# Mutations in a minibinder against the periplasmic LPS transport protein LptC

A phenylalanine stands out on the strand of the target where this minibinder docks: a large aromatic side chain that several binder residues share. The target is LptC from Xanthocytophaga, a periplasmic component of the machinery that carries lipopolysaccharide to the outer membrane. All structures and outcomes here are computed, not measured: each mutation was judged by how a structure prediction model scored the interface with and without it.

Target sequence: MKNTLTKSKILTLGLVFCVLMTSCEEEAPAQQTGKYKGPKREEDNMELIMTDSARLSVRLQAPKLLVMQNEDQHFTKGIFIEFYNKNGVKTTTLRADKGVQYRSTNVHIALGNVIVTNLEKNQTLKTERLNWNPDTKKLYTDKFVTIITPEERIEGTGLEAKQDFSSYTMRKISGVFSVDQ

Starting binder sequence: NSNKTSKILIYVDEDGNIIIEMGGEILRFPKDTSVREIVRALKKRQPSYSVKSLYRVVREYYRLLEREQ

Folding the sequences together gives this model.
Amino acid sequence: MKNTLTKSKILTLGLVFCVLMTSCEEEAPAQQTGKYKGPKREEDNMELIMTDSARLSVRLQAPKLLVMQNEDQHFTKGIFIEFYNKNGVKTTTLRADKGVQYRSTNVHIALGNVIVTNLEKNQTLKTERLNWNPDTKKLYTDKFVTIITPEERIEGTGLEAKQDFSSYTMRKISGVFSVDQ
Amino acid sequence: NSNKTSKILIYVDEDGNIIIEMGGEILRFPKDTSVREIVRALKKRQPSYSVKSLYRVVREYYRLLEREQ
């Protein structure tokens, strides 16, 4: 009983509604002046190889890449980067939850649970944000940084490093160290 | 027991003193205190700690300070 009356009214109203909507849409074209601002290209499982003097220098992998209209790149589902020394040996890895590369500056920003592993020193760096400039080959942040080895944990505010971690500086350095008995 | 390790915390306070927290104790050293003097004081307070290990740690912290801006 209720459903029968509701269906009848819906069908009648639906027919009238379709006619009115068609007429209204023809008279309102001004609403279509907006510019598309979504990505111009998307890639799944992307890989980027960078060389220096014809040697592998950097390998970047990401599950999802968005290339924006201005050519900025967003790595929305994580990034993984491998850094190589002059002898072709992988020395450092980096992972983060997200990344952004700005075309204008070529600076990459790793965001969220940033973990850098120095394979040569058995050393792990953790921070919430890390900037990388491939042109200068430097990593830097103004955020809290933790550096961990099996024997020590070092903390500081801010870091500047070469991308192979051959040298780095930090401020407000404190450390927890293991001592044998 | 050569397989046992302990943790010590080292930092610099607002006045530039080296602070070492070890075994529930807090020790303060003027920033110009030598590695040898620090290790001697730490060993006196914790005789079970390896002298070699204490030297390694205190020297490593001083090297880290040389990198600080």

That phenylalanine is the target's Phe177. In the starting model, the binder's first strand (Thr5 to Val12) paired with the target strand containing it, through backbone hydrogen bonds from Ser6 to Val179, Ile8 to Phe177 and Ile10 to Gly175. The side chain of Ile10 covered Phe177, as did Val57 and Tyr61 from the binder's second helix. Further along that helix, Leu64 rested on the target's Ile154 and Ile173, while Glu60 lay near the target's Glu152, a pairing of like charges.

## Lysine 4 to glutamate and leucine 54 to valine

The first design combined lysine 4 to glutamate with leucine 54 to valine, and predicted affinity was essentially unchanged. Lys4, in the loop before the first strand, had paired with the target's Gln181 through its backbone and covered it with its side chain. Glu4 kept only the backbone bond. In the second helix, the smaller Val54 made weaker contact with Val179 than Leu54 had. The retained backbone bond may be why so little changed. The starting design remained the best design so far.

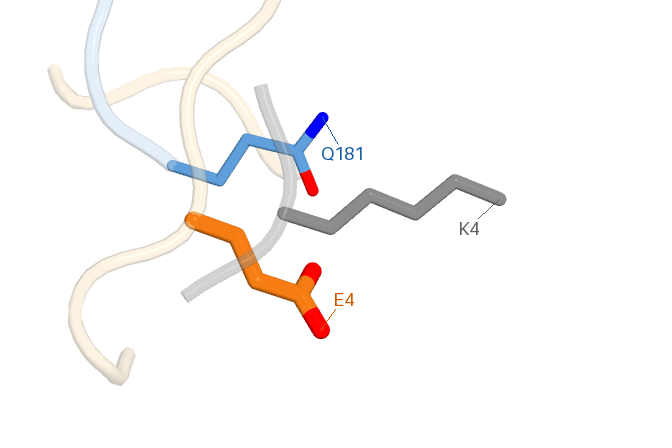
Lysine 4 to glutamate, shown beside the target's Gln181, with the old side chain in gray, the new one in orange and the target in blue. Here and below, any dashes link polar atoms that lie close in one sampled model; the text goes by what most predictions agree on, which may be fewer bonds.

## Lysine 4 to proline and leucine 9 to alanine

Lysine 4 to proline was paired with leucine 9 to alanine, a mutation in the first strand. The modelled interaction got neither stronger nor weaker. Pro4 kept the backbone bond to Gln181 without the side-chain contact. Leu9 had only grazed the target's Gly175 and Val176, and Ala9 did the same, so there was probably little contact to lose by shortening it. The starting design was kept.

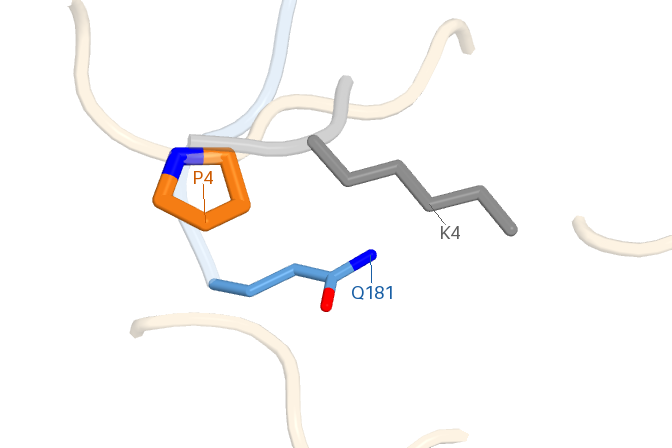
Lysine 4 to proline, next to the target's Gln181.

## Lysine 4 to aspartate and leucine 54 to proline

Here lysine 4 became aspartate and leucine 54 became proline. Predicted binding was far weaker, and the model no longer placed the binder confidently, so the new contacts cannot be read. Before the change, Lys4 met Gln181 and Leu54 met Val179. Proline disrupts helices when placed within them, so Pro54 is the likelier culprit, though the two mutations were not separated. The starting design stood.

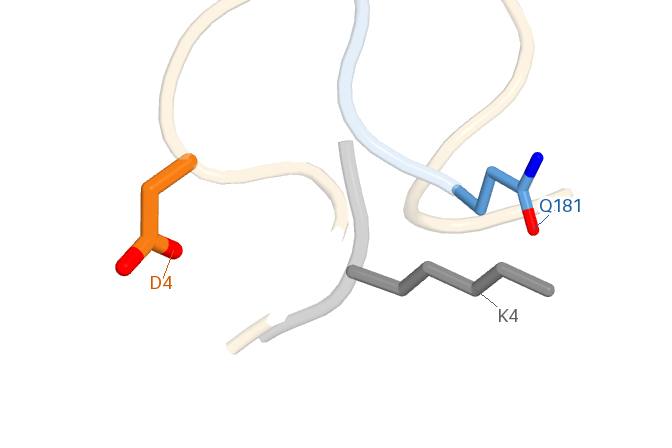
Lysine 4 to aspartate, with the variant laid onto the earlier design's pose, near the target's Gln181.

## Lysine 4 to methionine

Lysine 4 to methionine was tested alone, and predicted affinity held level. Met4 preserved both the backbone hydrogen bond to Gln181 and the side-chain contact with it. Trading a charged chain for an uncharged one of similar length made no difference, which suggests that the charge of Lys4 contributed little. The starting design was still the best design so far.

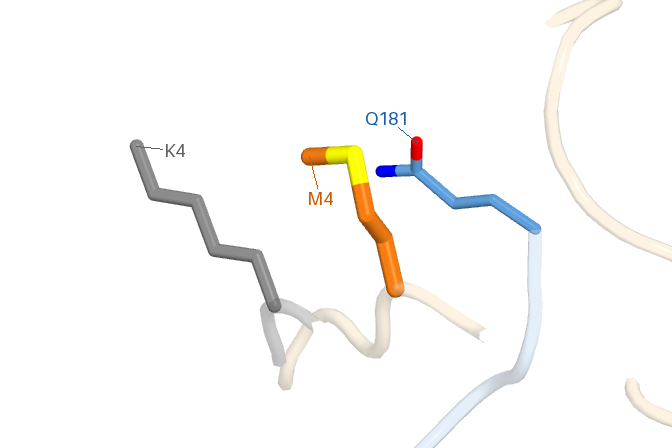
Lysine 4 to methionine, against the target's Gln181.

## Lysine 4 to asparagine and glutamate 68 to aspartate

This design joined lysine 4 to asparagine with glutamate 68 to aspartate, near the binder's C-terminal end. Predicted binding stayed about the same. Asn4 again held Gln181 by its backbone alone. Glu68 had lain against the target's Arg171, with its side chain hydrogen-bonded to the backbone of Lys172; the shorter Asp68 made no lasting contact. Losing those contacts carried no visible penalty, and the contacts do not say why. Nothing was carried forward.

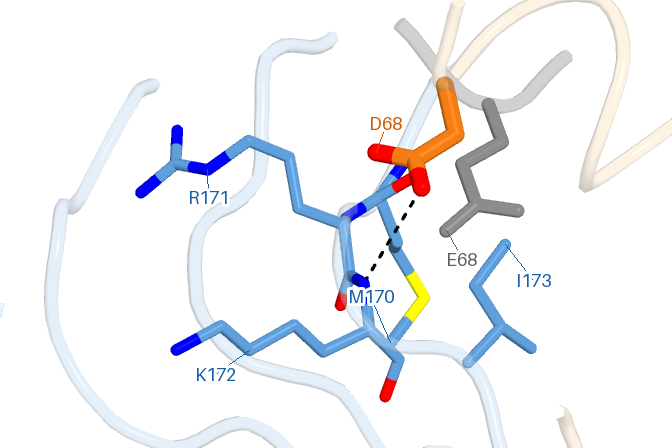
Glutamate 68 to aspartate, with the target's Met170, Arg171, Lys172 and Ile173.

## Leucine 9 to histidine and isoleucine 10 to glutamate

Two neighbors in the first strand changed together: leucine 9 to histidine and isoleucine 10 to glutamate. The pair is expected to hurt binding severely, and the predicted complex lost its confident arrangement. Leu9 had been a marginal contact, whereas Ile10 covered Phe177 and paired with the backbone of Gly175. A charged glutamate is poorly suited to a greasy aromatic surface, which probably accounts for much of the loss, although His9 was never tested separately. The starting design was retained.

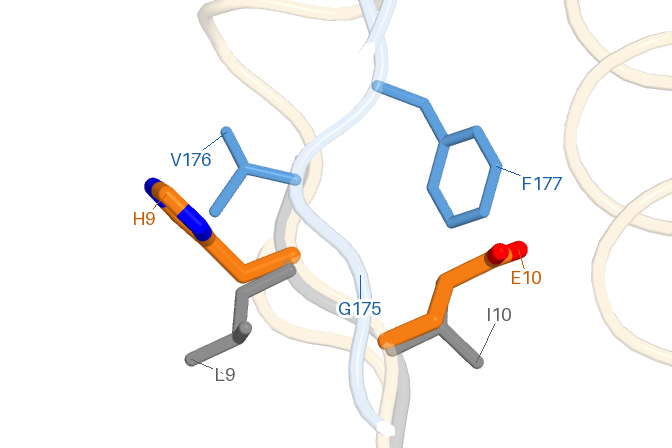
Leucine 9 to histidine and isoleucine 10 to glutamate, with the variant laid onto the earlier design's pose, near the target's Gly175, Val176 and Phe177.

## Serine 48 to threonine and glutamate 60 to proline

Serine 48 to threonine, in the loop before the second helix, came with glutamate 60 to proline within that helix. Predicted affinity decreased, and the binder's placement became uncertain. Ser48 had made only slight contact with the target's Asp180 and Gln181. Glu60 had sat near Glu152, so removing its charge might have helped; a proline inside the helix plausibly cost more than that was worth. The mutations were not tested apart, and the starting design remained in place.

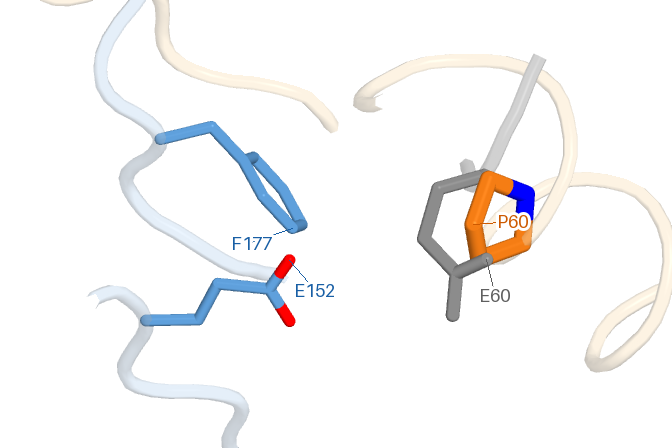
Glutamate 60 to proline, with the target's Glu152 and Phe177.

## Valine 57 to leucine and arginine 67 to tyrosine

In the second helix, valine 57 became leucine and arginine 67 became tyrosine. The modelled interaction got weaker, even though contacts were gained. Leu57 touched both Phe177 and Val179, where Val57 had touched only Phe177. Tyr67 settled on the target's Thr169, while Arg67 had only brushed residues 168 to 170. The listed contacts do not explain the decline, nor do they show which mutation caused it. The starting design was kept.

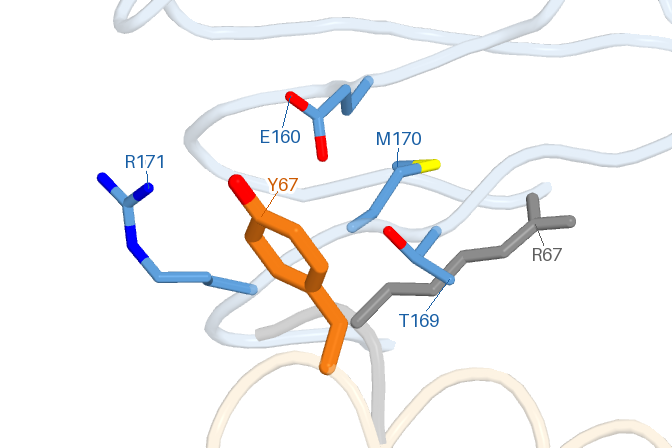
Arginine 67 to tyrosine, with the old binder laid onto the new pose, near the target's Glu160, Thr169, Met170 and Arg171.

## Isoleucine 8 to methionine and serine 48 to glutamine

Isoleucine 8 to methionine, in the first strand, was combined with serine 48 to glutamine. There was no meaningful shift in predicted affinity. Met8 kept the backbone pairing with Phe177 and the contact with Val179, as might be expected of another hydrophobic side chain. Gln48 gained a fuller contact with Gln181, but Ser6 lost its hydrogen bond to that same residue. The starting design was not replaced.

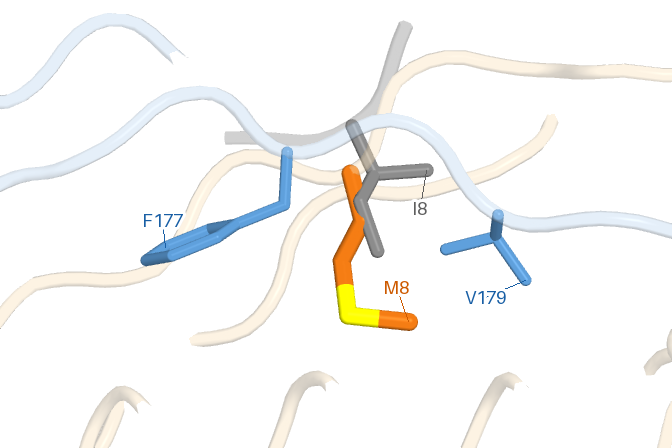
Isoleucine 8 to methionine, beside the target's Phe177 and Val179.

## Isoleucine 8 to valine and serine 48 to asparagine

Isoleucine 8 to valine was joined by serine 48 to asparagine, and predicted binding was again no different. Val8 reproduced the contacts of Ile8 with Phe177 and Val179. Asn48 touched Gln181 only lightly, and the unchanged Val57 picked up a contact with Val179. The site seems to accept hydrophobic side chains of somewhat different sizes at position 8. The starting design carried on.

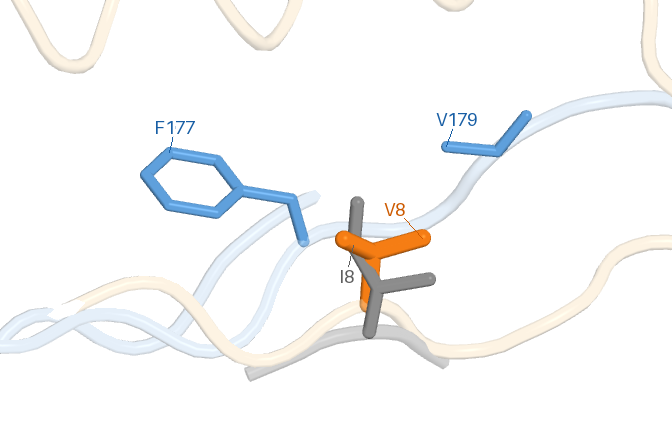
Isoleucine 8 to valine, beside the target's Phe177 and Val179.

## Leucine 9 to arginine and valine 12 to glutamine

Two more first-strand mutations followed, leucine 9 to arginine and valine 12 to glutamine. Predicted affinity increased, and this became the best design so far. Arg9 lay across the target's Val176, which Leu9 had hardly met, and Gln12 brushed Ile173, where Val12 had made no lasting contact. The longer reach of arginine may have helped, but the two mutations were only tested together.

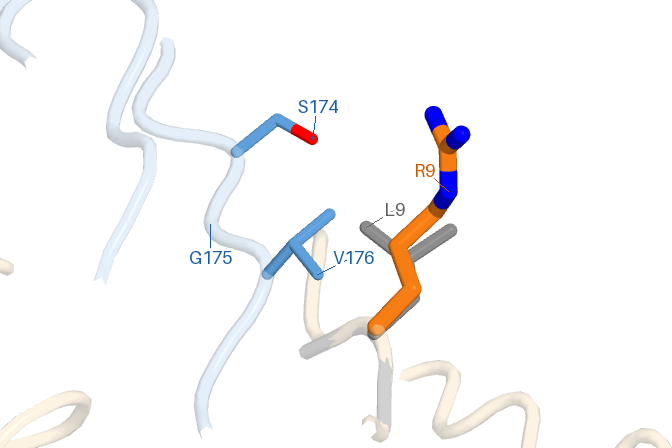
Leucine 9 to arginine, near the target's Ser174, Gly175 and Val176.

## Valine 57 to isoleucine and glutamate 68 to aspartate

On the design with Arg9 and Gln12, valine 57 became isoleucine and glutamate 68 became aspartate. Predicted affinity did not move appreciably. Ile57 covered Val179 as well as Phe177, but Ile8 lost its own contact with Val179, so the gain may simply have offset the loss. Glu68 no longer made a lasting contact in this background, and neither did Asp68. The Arg9 and Gln12 design stayed in front.

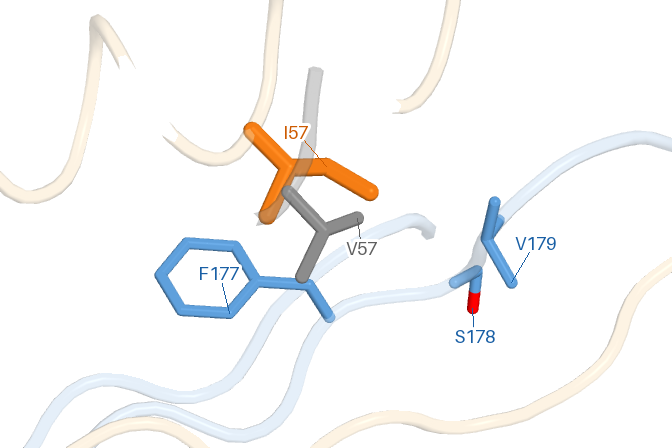
Valine 57 to isoleucine, with the target's Phe177, Ser178 and Val179.

## Threonine 5 to serine and tyrosine 61 to lysine

Threonine 5 to serine, at the start of the first strand, accompanied tyrosine 61 to lysine in the second helix. Predicted binding was far weaker, with no reliable placement of the binder. Thr5 had touched Val179 and Asp180 only lightly. Tyr61 had done much more, resting on Ile173 and Phe177 while its side chain bonded to the backbone of Ile173. Lysine has no aromatic ring to offer there, so its loss is the probable main cause, though this was not isolated. The Arg9 and Gln12 design was retained.

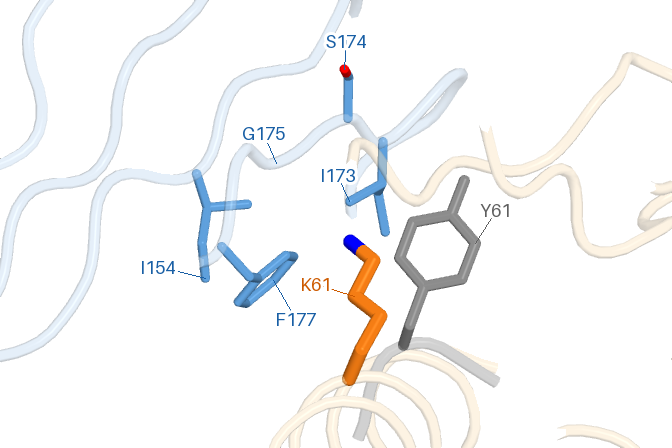
Tyrosine 61 to lysine, among the target's Ile154, Ile173, Ser174, Gly175 and Phe177.

## Glutamate 68 to glutamine

Glutamate 68 to glutamine was made alone, and it is expected to help. Glu68 had made no lasting contact in the best design so far. Gln68 lay against Arg171 and Ile173, and its side chain formed a hydrogen bond to the backbone of Lys172. An uncharged, polar side chain of this length appears to suit the spot. The mutation joined Arg9 and Gln12 in a new best design so far.

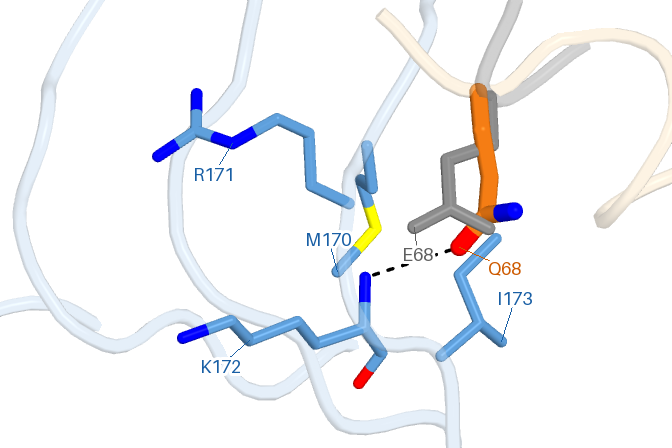
Glutamate 68 to glutamine, with the target's Met170, Arg171, Lys172 and Ile173.

## Leucine 65 to methionine

Leucine 65 to methionine, also a lone mutation, left predicted affinity where it was. Leu65, in the second helix, had only skimmed Ile173, and Met65 did likewise. One hydrophobic side chain replaced another at the margin of the interface, so little was probably at stake. The design with Gln68 was kept.

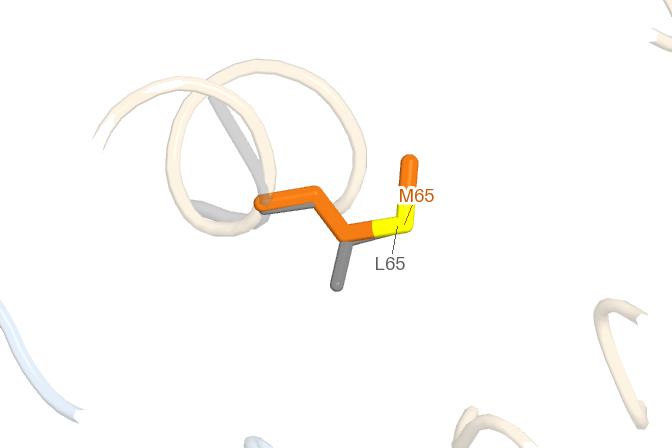
Leucine 65 to methionine, with no target residue close enough to be drawn.

## Serine 6 to alanine and glutamate 60 to arginine

Serine 6 to alanine, in the first strand, was combined with glutamate 60 to arginine, in the second helix. Predicted affinity was higher, and the pair was carried forward. Ala6 kept the backbone bond to Val179 and touched Gln181, giving up the side-chain hydrogen bond of Ser6. Arg60 formed a salt bridge with Glu152, where Glu60 had set like charges together; it also bonded to Tyr168 and covered part of Phe177. The unchanged Ser53 gained a hydrogen bond to the side chain of Asp180. Reversing the charge opposite Glu152 is the most plausible source of the gain, but Ala6 was not tested separately.

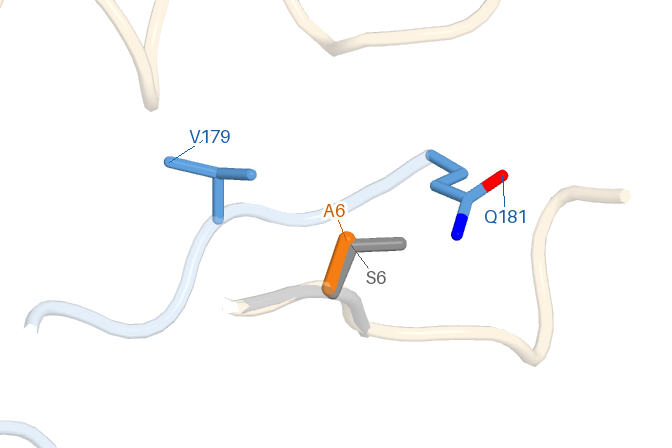
Serine 6 to alanine, near the target's Val179 and Gln181.

## The final design

This last design was the best overall, with predicted binding far stronger than that of the starting design. It carried serine 6 to alanine, leucine 9 to arginine, valine 12 to glutamine, glutamate 60 to arginine and glutamate 68 to glutamine.

Final binder sequence: NSNKTAKIRIYQDEDGNIIIEMGGEILRFPKDTSVREIVRALKKRQPSYSVKSLYRVVRRYYRLLERQQ

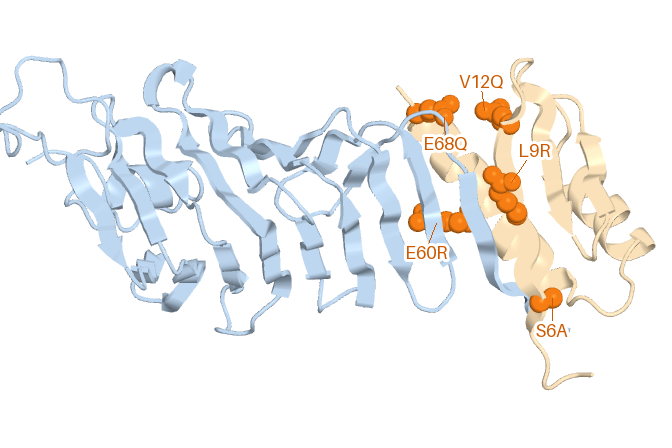
The whole final complex, with the target in pale blue, the binder in pale orange and the side chains that differ from the start as orange spheres.

## What this target wants from a binder

The predictions favor a binder strand paired with target residues 175 to 179, with hydrophobic side chains facing Phe177 and Val179. Position 8 accepted isoleucine, valine or methionine. Position 10 appears to need a hydrophobic residue, and position 61 an aromatic one, since a charged replacement at either accompanied a collapse in predicted binding, each time alongside a second mutation. At position 57, valine and isoleucine served equally well, while leucine appeared in a weaker design whose cause is unresolved.

Charge and polarity matter around this core. Arginine at position 60 suits Glu152, and arginine at position 9 may gain from reaching over Val176. Glutamine at position 68 has the clearest support, having been tested alone. Position 4 tolerated varied side chains as long as its backbone held Gln181, so it offers little to gain. The main things to avoid are proline within the second helix, as at positions 54 and 60, acidic side chains facing Phe177, and like charges beside Glu152.